Designing a minibinder for an ArsR family regulator

The surface our binder covers is mostly helical, running from a stretch near the target's N-terminus to a long helix near its C-terminus. The target is an ArsR family DNA-binding transcriptional regulator from Microbacteriaceae, and the binder has 80 residues and two helices. All structures and binding effects here come from prediction, not from measurements at the bench.

Target: MVNRSDRLTRLYGAIADPTRRAMLDALRAGPRTVTELGSPFGITMAAVGKHITTLEAAGLIRTAKRGRVRTCTAVPAGLDEAEEWIRRQRDFWNARLDALTAHLEGES

Starting binder: SLTPDEKKMQRILANIDKYNNQAMDIFADAISTIKQMKKAGGKKRKKLFKKLKRLHRQLAKTLKKFFKQLDMPEEFMKFQ

Predicted starting complex, target first:
């Protein structure tokens, strides 16, 4: 089984940058070209490309080229693995804490 | 080089690992204490029970910190 902490590290690293978060927010409204994603930030197209590579490597977006235009699309499921991992951590520990609570109540 | 936000996220991830490891250690100690109580009576059992109550409180406190760290990454994942 792949270490889910390593996958969380890649995902959280990808969303830690406010520019990358803004790009993801923009994609909630639908696909956008690389040029459209980069234009609000006043950064070079090379810098935009690095952000997009980081997001795609983390599984948060995908890109497709149609003619001369590269389009980015959000991958909504890309965050589901992290959310499920967090939910499992809460369930795991709440169950153990509850078991100790029940044991202590039985010993009184 | 990491931005301030990236450094904050790295600290959150490190704290998640730290508090999980602390919680695992506390829980293992609690299970060991329970096993000792099964073999003990009288004053020894009462002392072990007090230890178990202390470990339970320590676990709850550690898990509060752990869950707080887990909640911070969820704030960043408000994209759904």
């Amino acid at each position: 089984m792949v270490n889910r902490s390593d996958r969380l590290t890649r995902l959280y690293g990808a969303i830690a940058d406010p520019t990358r978060r803004a790009m993801l927010d923009a994609l909630r409204a639908g696909p956008r070209t690389v040029t459209e994603l980069g234009s609000p930030f006043g950064i070079t197209m090379a810098a935009v490309g690095k952000h997009i590579t980081t997001l795609e490597a983390a599984g948060l977006i995908r890109t497709a080229k149609r003619g001369r235009v590269r389009t980015c699309t959000a991958v909504p499921a890309g965050l589901d693995e992290a959310e499920e991992w967090i939910r499992r951590q809460r369930d795991f520990w709440n169950a153990r804490l509850d078991a100790l609570t029940a044991h202590l109540e039985g010993e009184s | 080089s990491l931005t301030p936000d990236e450094k904050k996220m790295q600290r959150i991830l490190a704290n998640i690992d730290k508090y999980n490891n602390q919680a695992m250690d506390i829980f293992a100690d609690a299970i060991s204490t329970i096993k000792q109580m099964k073999k003990a009576g009288g004053k020894k059992r009462k002392k072990l029970f007090k230890k178990l109550k202390r470990l339970h409180r320590q676990l709850a406190k550690t898990l509060k910190k752990f869950f707080k760290q887990l909640d911070m990454p969820e704030e960043f994942m408000k994209f759904q």

Each mutant is built on and compared with the template, the best design so far. Mutations are always in the binder.

Problem. L52 rests on target L104, and L70 on target W85 and I86. True or false: with L52N and L70N, the binder no longer binds as well as the template.

Solution. True, it is predicted to bind less well. N52 only grazes the target, and N70 keeps I86 but loses W85. Small polar amides probably suit these hydrophobic patches poorly.

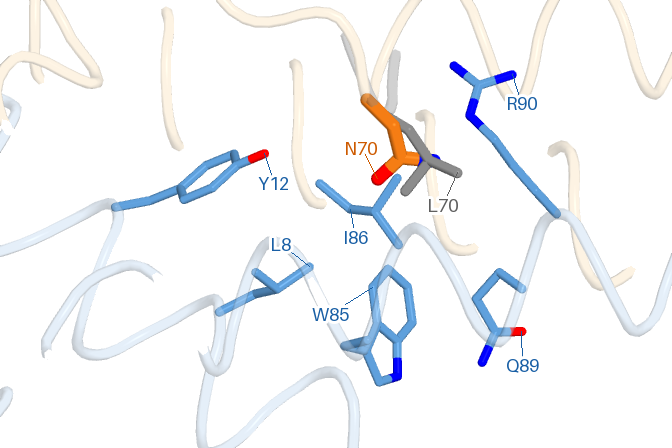
L70N near target W85 and I86, with the old side chain gray, the new one orange and target residues blue. The close-ups each come from a single predicted structure, whose polar contacts are dashed; some don't hold up in repeat predictions, and the text doesn't count them.

Problem. M9 lies against target Y12 and A16, and F27 against target W93, R96 and L100. Do M9L and F27W cost us anything?

Solution. No, predicted binding holds. L9 keeps both partners, while W27 keeps W93 and R96 but loses L100. Preserving hydrophobic and aromatic character seems sufficient.

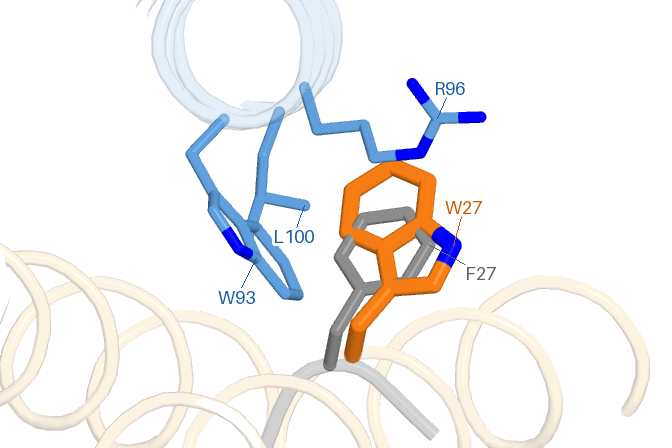
F27W beside target W93, R96 and L100.

Problem. D71 and E74 both form salt bridges with target R90. Would the D71E, E74Q mutant bind more weakly or more strongly?

Solution. Probably neither; the prediction is roughly equal. E71 keeps its bridge, while neutral Q74 just brushes target I86. One acid may be enough for this arginine.

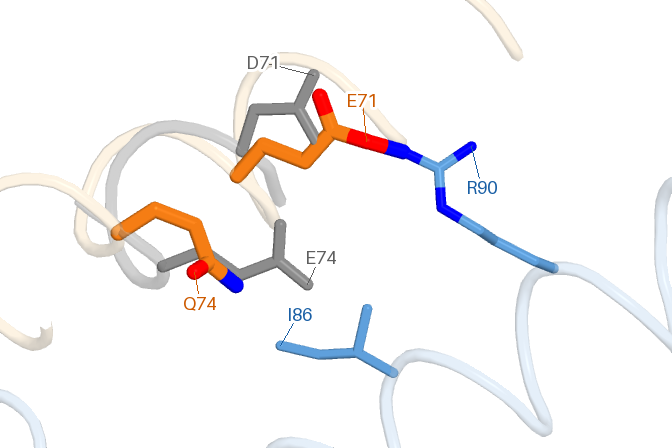
D71E and E74Q near target I86 and R90.

Problem. F27 covers target W93, R96 and L100, and L63 meets target W93 and L97. Would F27E with L63F make the binder better?

Solution. Probably not; it looks worse in the prediction. E27 gains a salt bridge to R96 but loses L100. F63 keeps its partners, yet binder M24 and L59 lose target F92 and W93, respectively. Charge in a greasy patch, crowding by the new ring, or both could be responsible.

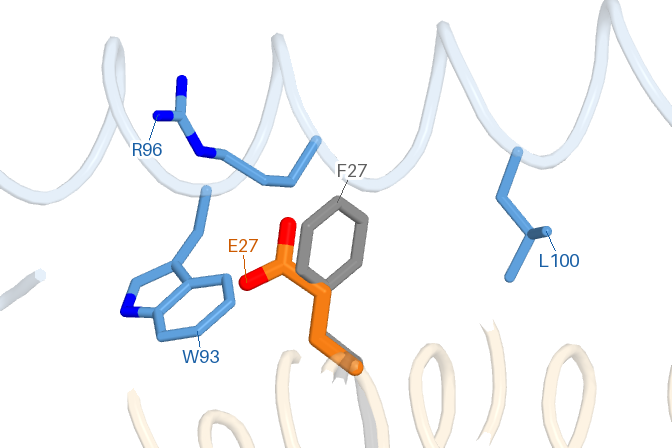
F27E beside target W93, R96 and L100.

Problem. L52 contacts target L104, and F66 contacts target Q89 and W93. Determine whether binding rises after L52M and F66Y.

Solution. No, computed binding stays flat. Y66 preserves the ring and its contacts. M52 makes only glancing contact, so snug packing there appears dispensable.

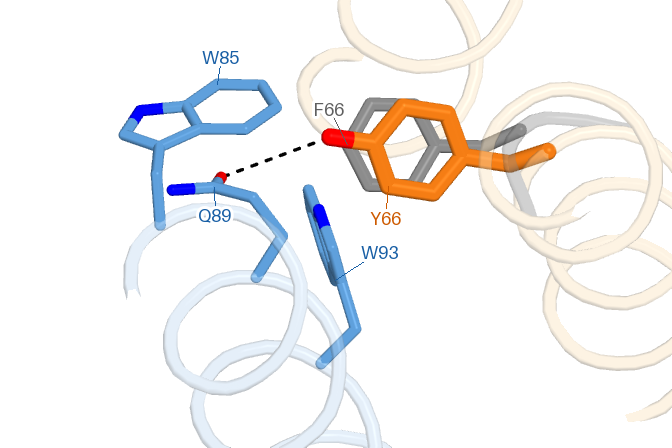
F66Y near target Q89 and W93.

Problem. K53 leans on target L104, L63 on target W93 and L97, and F76 on target I15 and R21. Do K53Y, L63F and F76Q weaken the binder?

Solution. Yes, it is predicted to be far weaker. No reliable bound arrangement emerges, so contacts cannot explain why. The earlier mutant carrying L63F still docked, which casts suspicion on the other mutations or the combination.

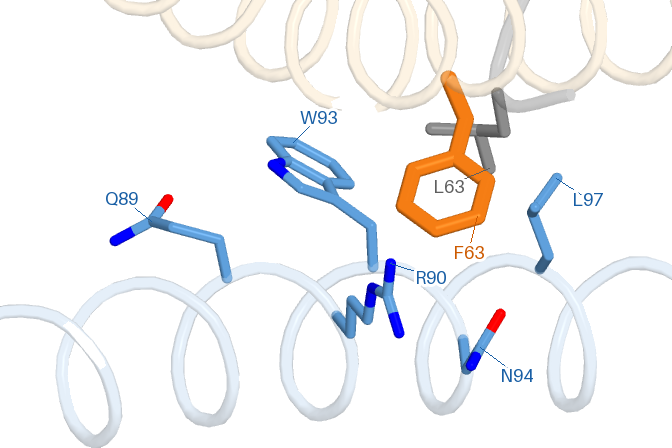
L63F with target W93 and L97.

Problem. L70 sits on target W85 and I86, while Q80 only skims target R28, L79 and E83. True or false: with L70V and Q80R, the binder falls behind the template.

Solution. False; it is predicted to bind about as well. V70 retains only I86. R80 makes a backbone hydrogen bond with R28, lies against L79 and forms a salt bridge with E83. These gains may offset the smaller valine, or both changes may matter little.

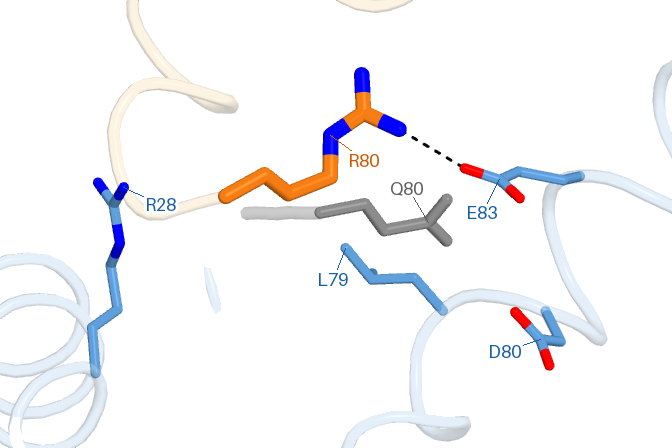
Q80R near target R28, L79 and E83.

Problem. A14 and D29 have no lasting target contact, while F27 meets target W93, R96 and L100. Is there a price for A14K, F27Y and D29E?

Solution. No, modelled binding holds. Y27 keeps all three partners, as expected for a similar ring, and K14 and E29 stay off the interface.

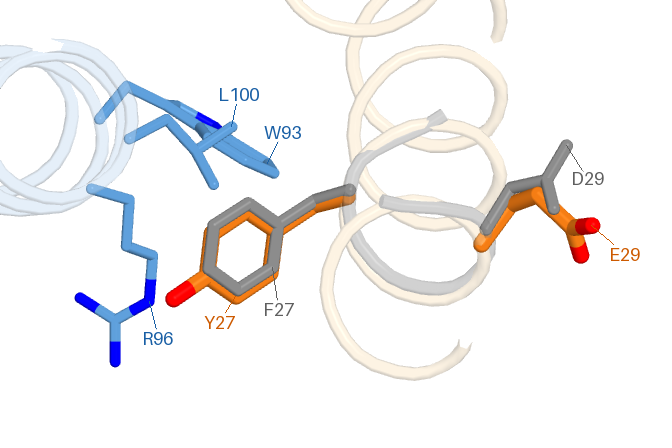
F27Y and D29E, with target W93, R96 and L100.

Problem. D5 forms a salt bridge with target R21, M37 rests on target E107, and L70 on target W85 and I86. Would D5V, M37R and L70A bind more weakly or more strongly?

Solution. More weakly, the prediction suggests. V5 loses its bridge. R37 pairs with E107, but binder R45 stops doing so, a mere exchange. A70 makes a backbone hydrogen bond with target Y12 but gives up its packing. The losses plausibly outweigh the gains.

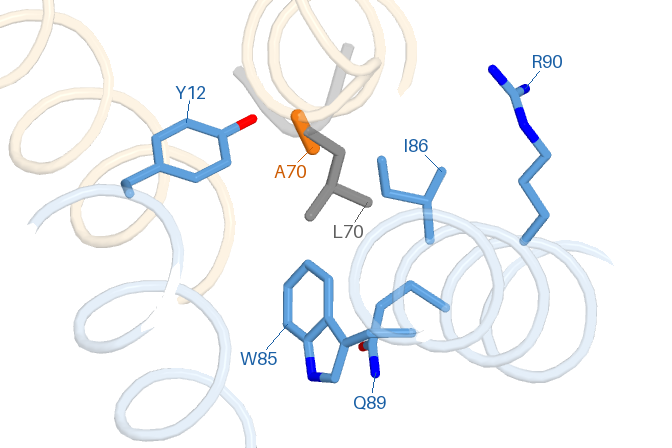
L70A near target Y12, W85 and I86.

Problem. M9 touches target Y12 and A16, N20 hydrogen-bonds to target W93, and K78 makes a backbone hydrogen bond with target R28. Would M9F, N20P and K78A be an improvement?

Solution. Probably not; predicted binding is worse. F9 adds target I15, but both hydrogen bonds disappear. Proline lacks a backbone NH and tends to distort helices, making P20 a reasonable, though unproven, suspect.

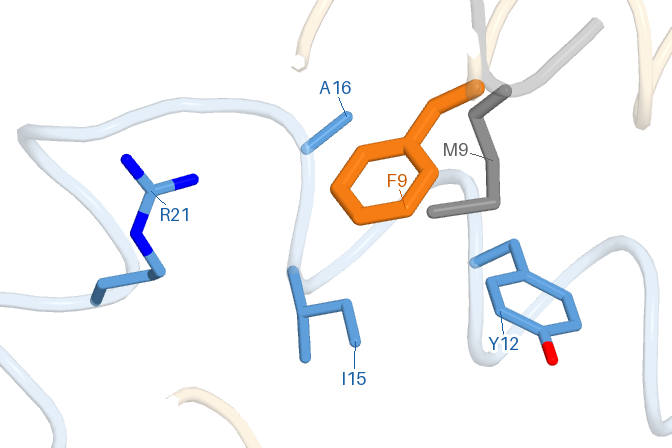
M9F beside target Y12, I15 and A16.

Problem. F67 spans target R90, W93 and N94, while Q80 grazes target R28, L79 and E83. Determine whether F67L and Q80N raise binding.

Solution. No, the prediction stays level. L67 keeps only R90, and N80 remains peripheral. Perhaps other binder residues cover W93 well enough.

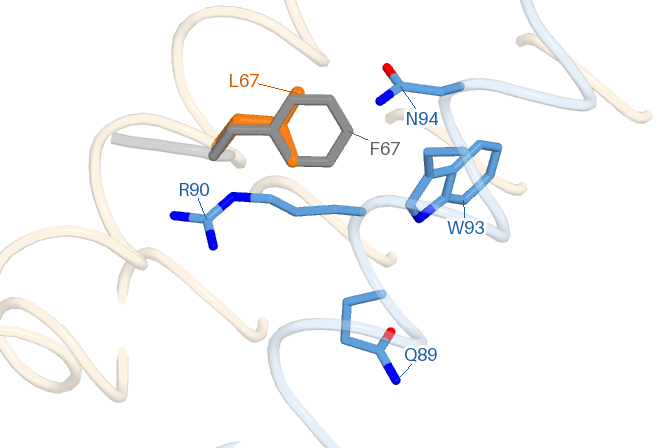
F67L near target R90, W93 and N94.

Problem. L13 contacts target T9 and Y12. H56 lies on target L100 and L104 and hydrogen-bonds to target T101, and K78 has its backbone bond with target R28. Do L13Q, H56L and K78A weaken the binder?

Solution. Yes, predicted binding is far weaker. Q13 keeps only Y12, although A78 retains the backbone bond. L56 cannot form the hydrogen bond and hardly reaches the leucines, and binder A30 and F49 also lose contacts. This suggests loosening along the target's long helix, though the polar Q13 may share the blame.

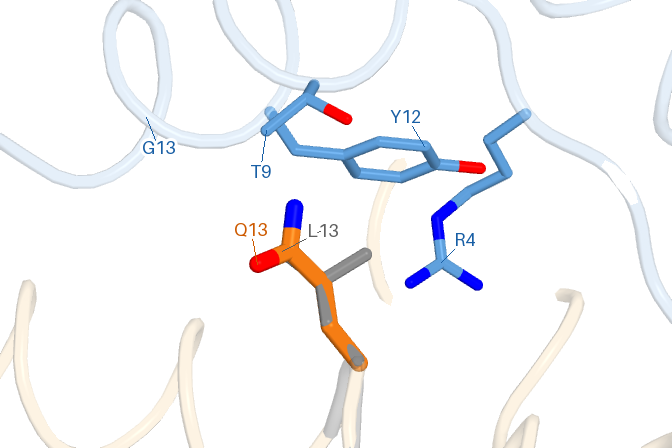
L13Q near target T9 and Y12.

Problem. T3 and T33 have no lasting target contact, and F27 meets target W93, R96 and L100. True or false: with T3N, F27Y and T33V, the binder no longer matches the template.

Solution. False if that means weaker; it is predicted to bind far better and becomes the template. N3 hydrogen-bonds to target D17, Y27 contacts W93 and R96, and V33 stays off the interface. An earlier mutant with F27Y changed little, so the new hydrogen bond is an attractive explanation, but no mutation is isolated.

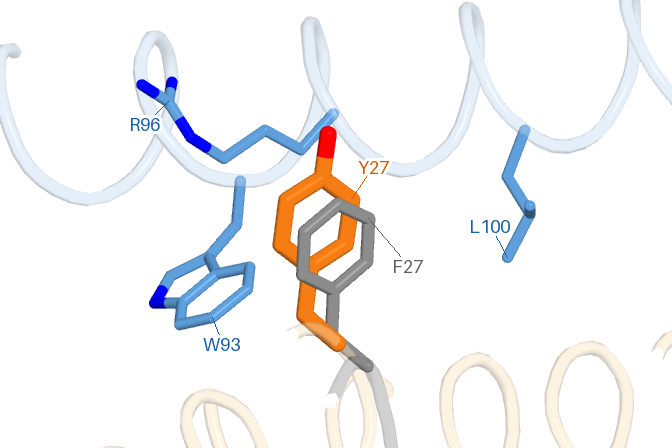
F27Y beside target W93, R96 and L100.

Problem. In this template, L13 touches target R4 and Y12, I34 target H103, and L63 target W93 and L97. Do L13V, I34L and L63G cost us anything?

Solution. Yes, some predicted binding is lost. L34 keeps H103, but V13 loses R4 and G63 loses both partners. Glycine probably leaves a cavity and makes the helix less stable.

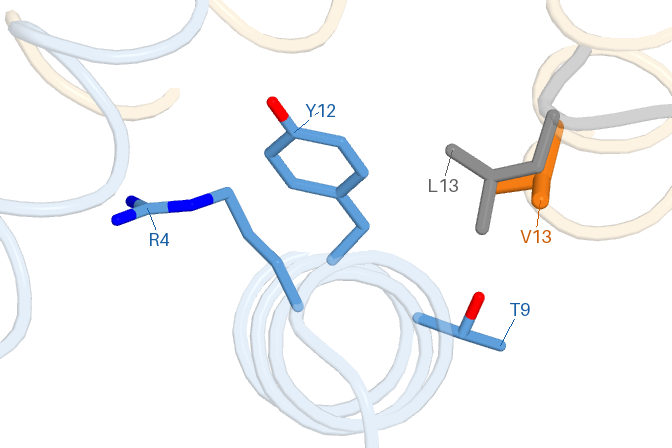
L13V near target R4 and Y12.

Problem. N3 hydrogen-bonds to target D17, and Y27 rests on target W93 and R96. Would reversing both, with N3T and Y27F, bind more weakly or more strongly?

Solution. More weakly, by prediction. F27 keeps the same partners, while T3 loses the hydrogen bond. V33 alone therefore falls short of the template, and the contacts point toward N3, though Y27 may contribute.

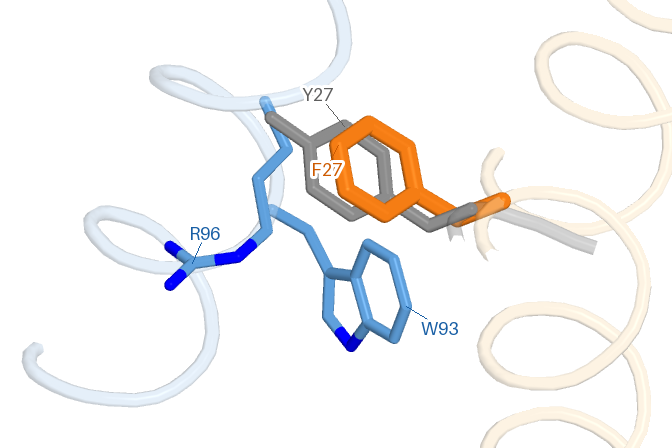
Y27F beside target W93 and R96.

Problem. I16 only brushes target R4 and W85, while P73 sits against target Y12 and I86. Would I16A and P73L make the binder better?

Solution. Probably, yes; predicted binding improves, and this becomes the template. A16 makes no lasting contact, L73 keeps Y12, and binder L70 regains target I86. The contacts explain little, but both new residues favor helices more than the old ones, which may help.

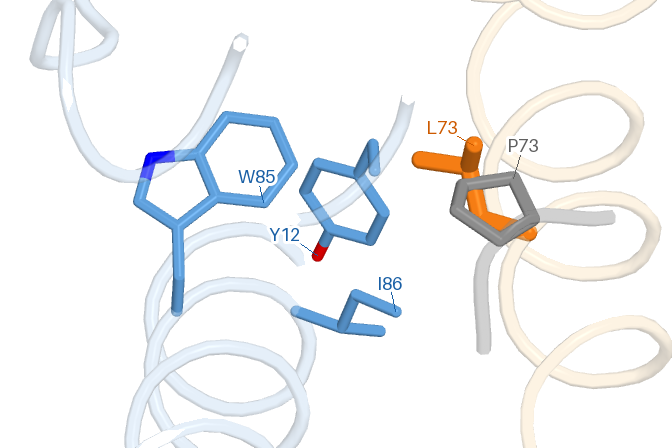
P73L near target Y12, W85 and I86.

Problem. F49 contacts target L104 and E107, and F76 contacts target I15 and A16. Determine whether binding rises after F49L and F76Y.

Solution. No, computed binding is about the same, so the template stays. L49 loses L104, while Y76 keeps its partners and adds target R21. These conservative changes may cancel or simply be minor.

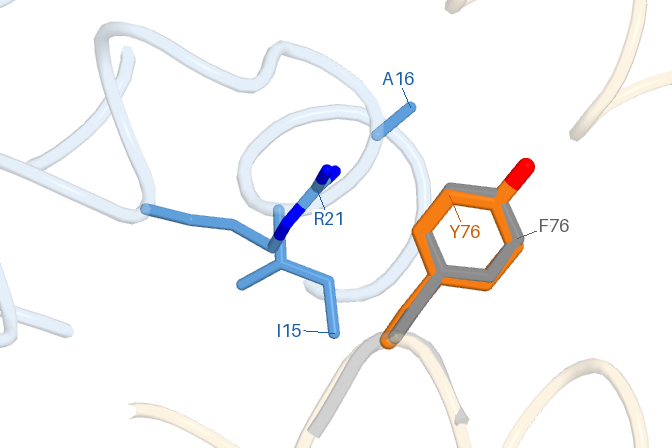
F76Y near target I15, A16 and R21.

The best design carries T3N, I16A, F27Y, T33V and P73L. It is predicted to bind far better than the start, with a confidently modelled interface.

Final binder: SLNPDEKKMQRILANADKYNNQAMDIYADAISVIKQMKKAGGKKRKKLFKKLKRLHRQLAKTLKKFFKQLDMLEEFMKFQ

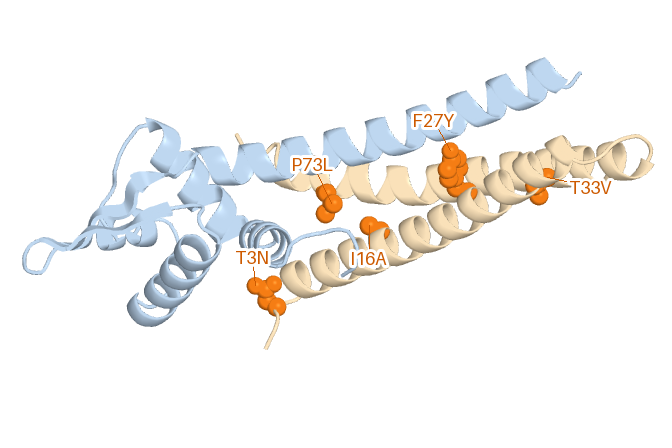
The final complex, with the target pale blue, the binder pale orange and side chains that differ from the start as orange spheres.

What, then, does this target want? The predictions favor hydrophobic cover along its W93, L97, L100 and L104, supplied by binder residues including M24, L59, L63, F66 and an aromatic ring at 27. They favor leucine at binder 70, against target W85 and I86, with valine tolerated alongside Q80R. Near the target's N-terminus, they favor binder L13 and L73 against Y12, and a ring at 76 against I15.

The favored polar pairings are binder N3 with target D17, binder N20 with target W93, binder H56 with target T101, and an acid at binder 71 facing target R90.

Since mutations came in groups, the warnings are inferences. The predictions discourage proline or glycine at helical contact positions, polar replacements for interface leucines, and trading a well-packed ring for a salt bridge.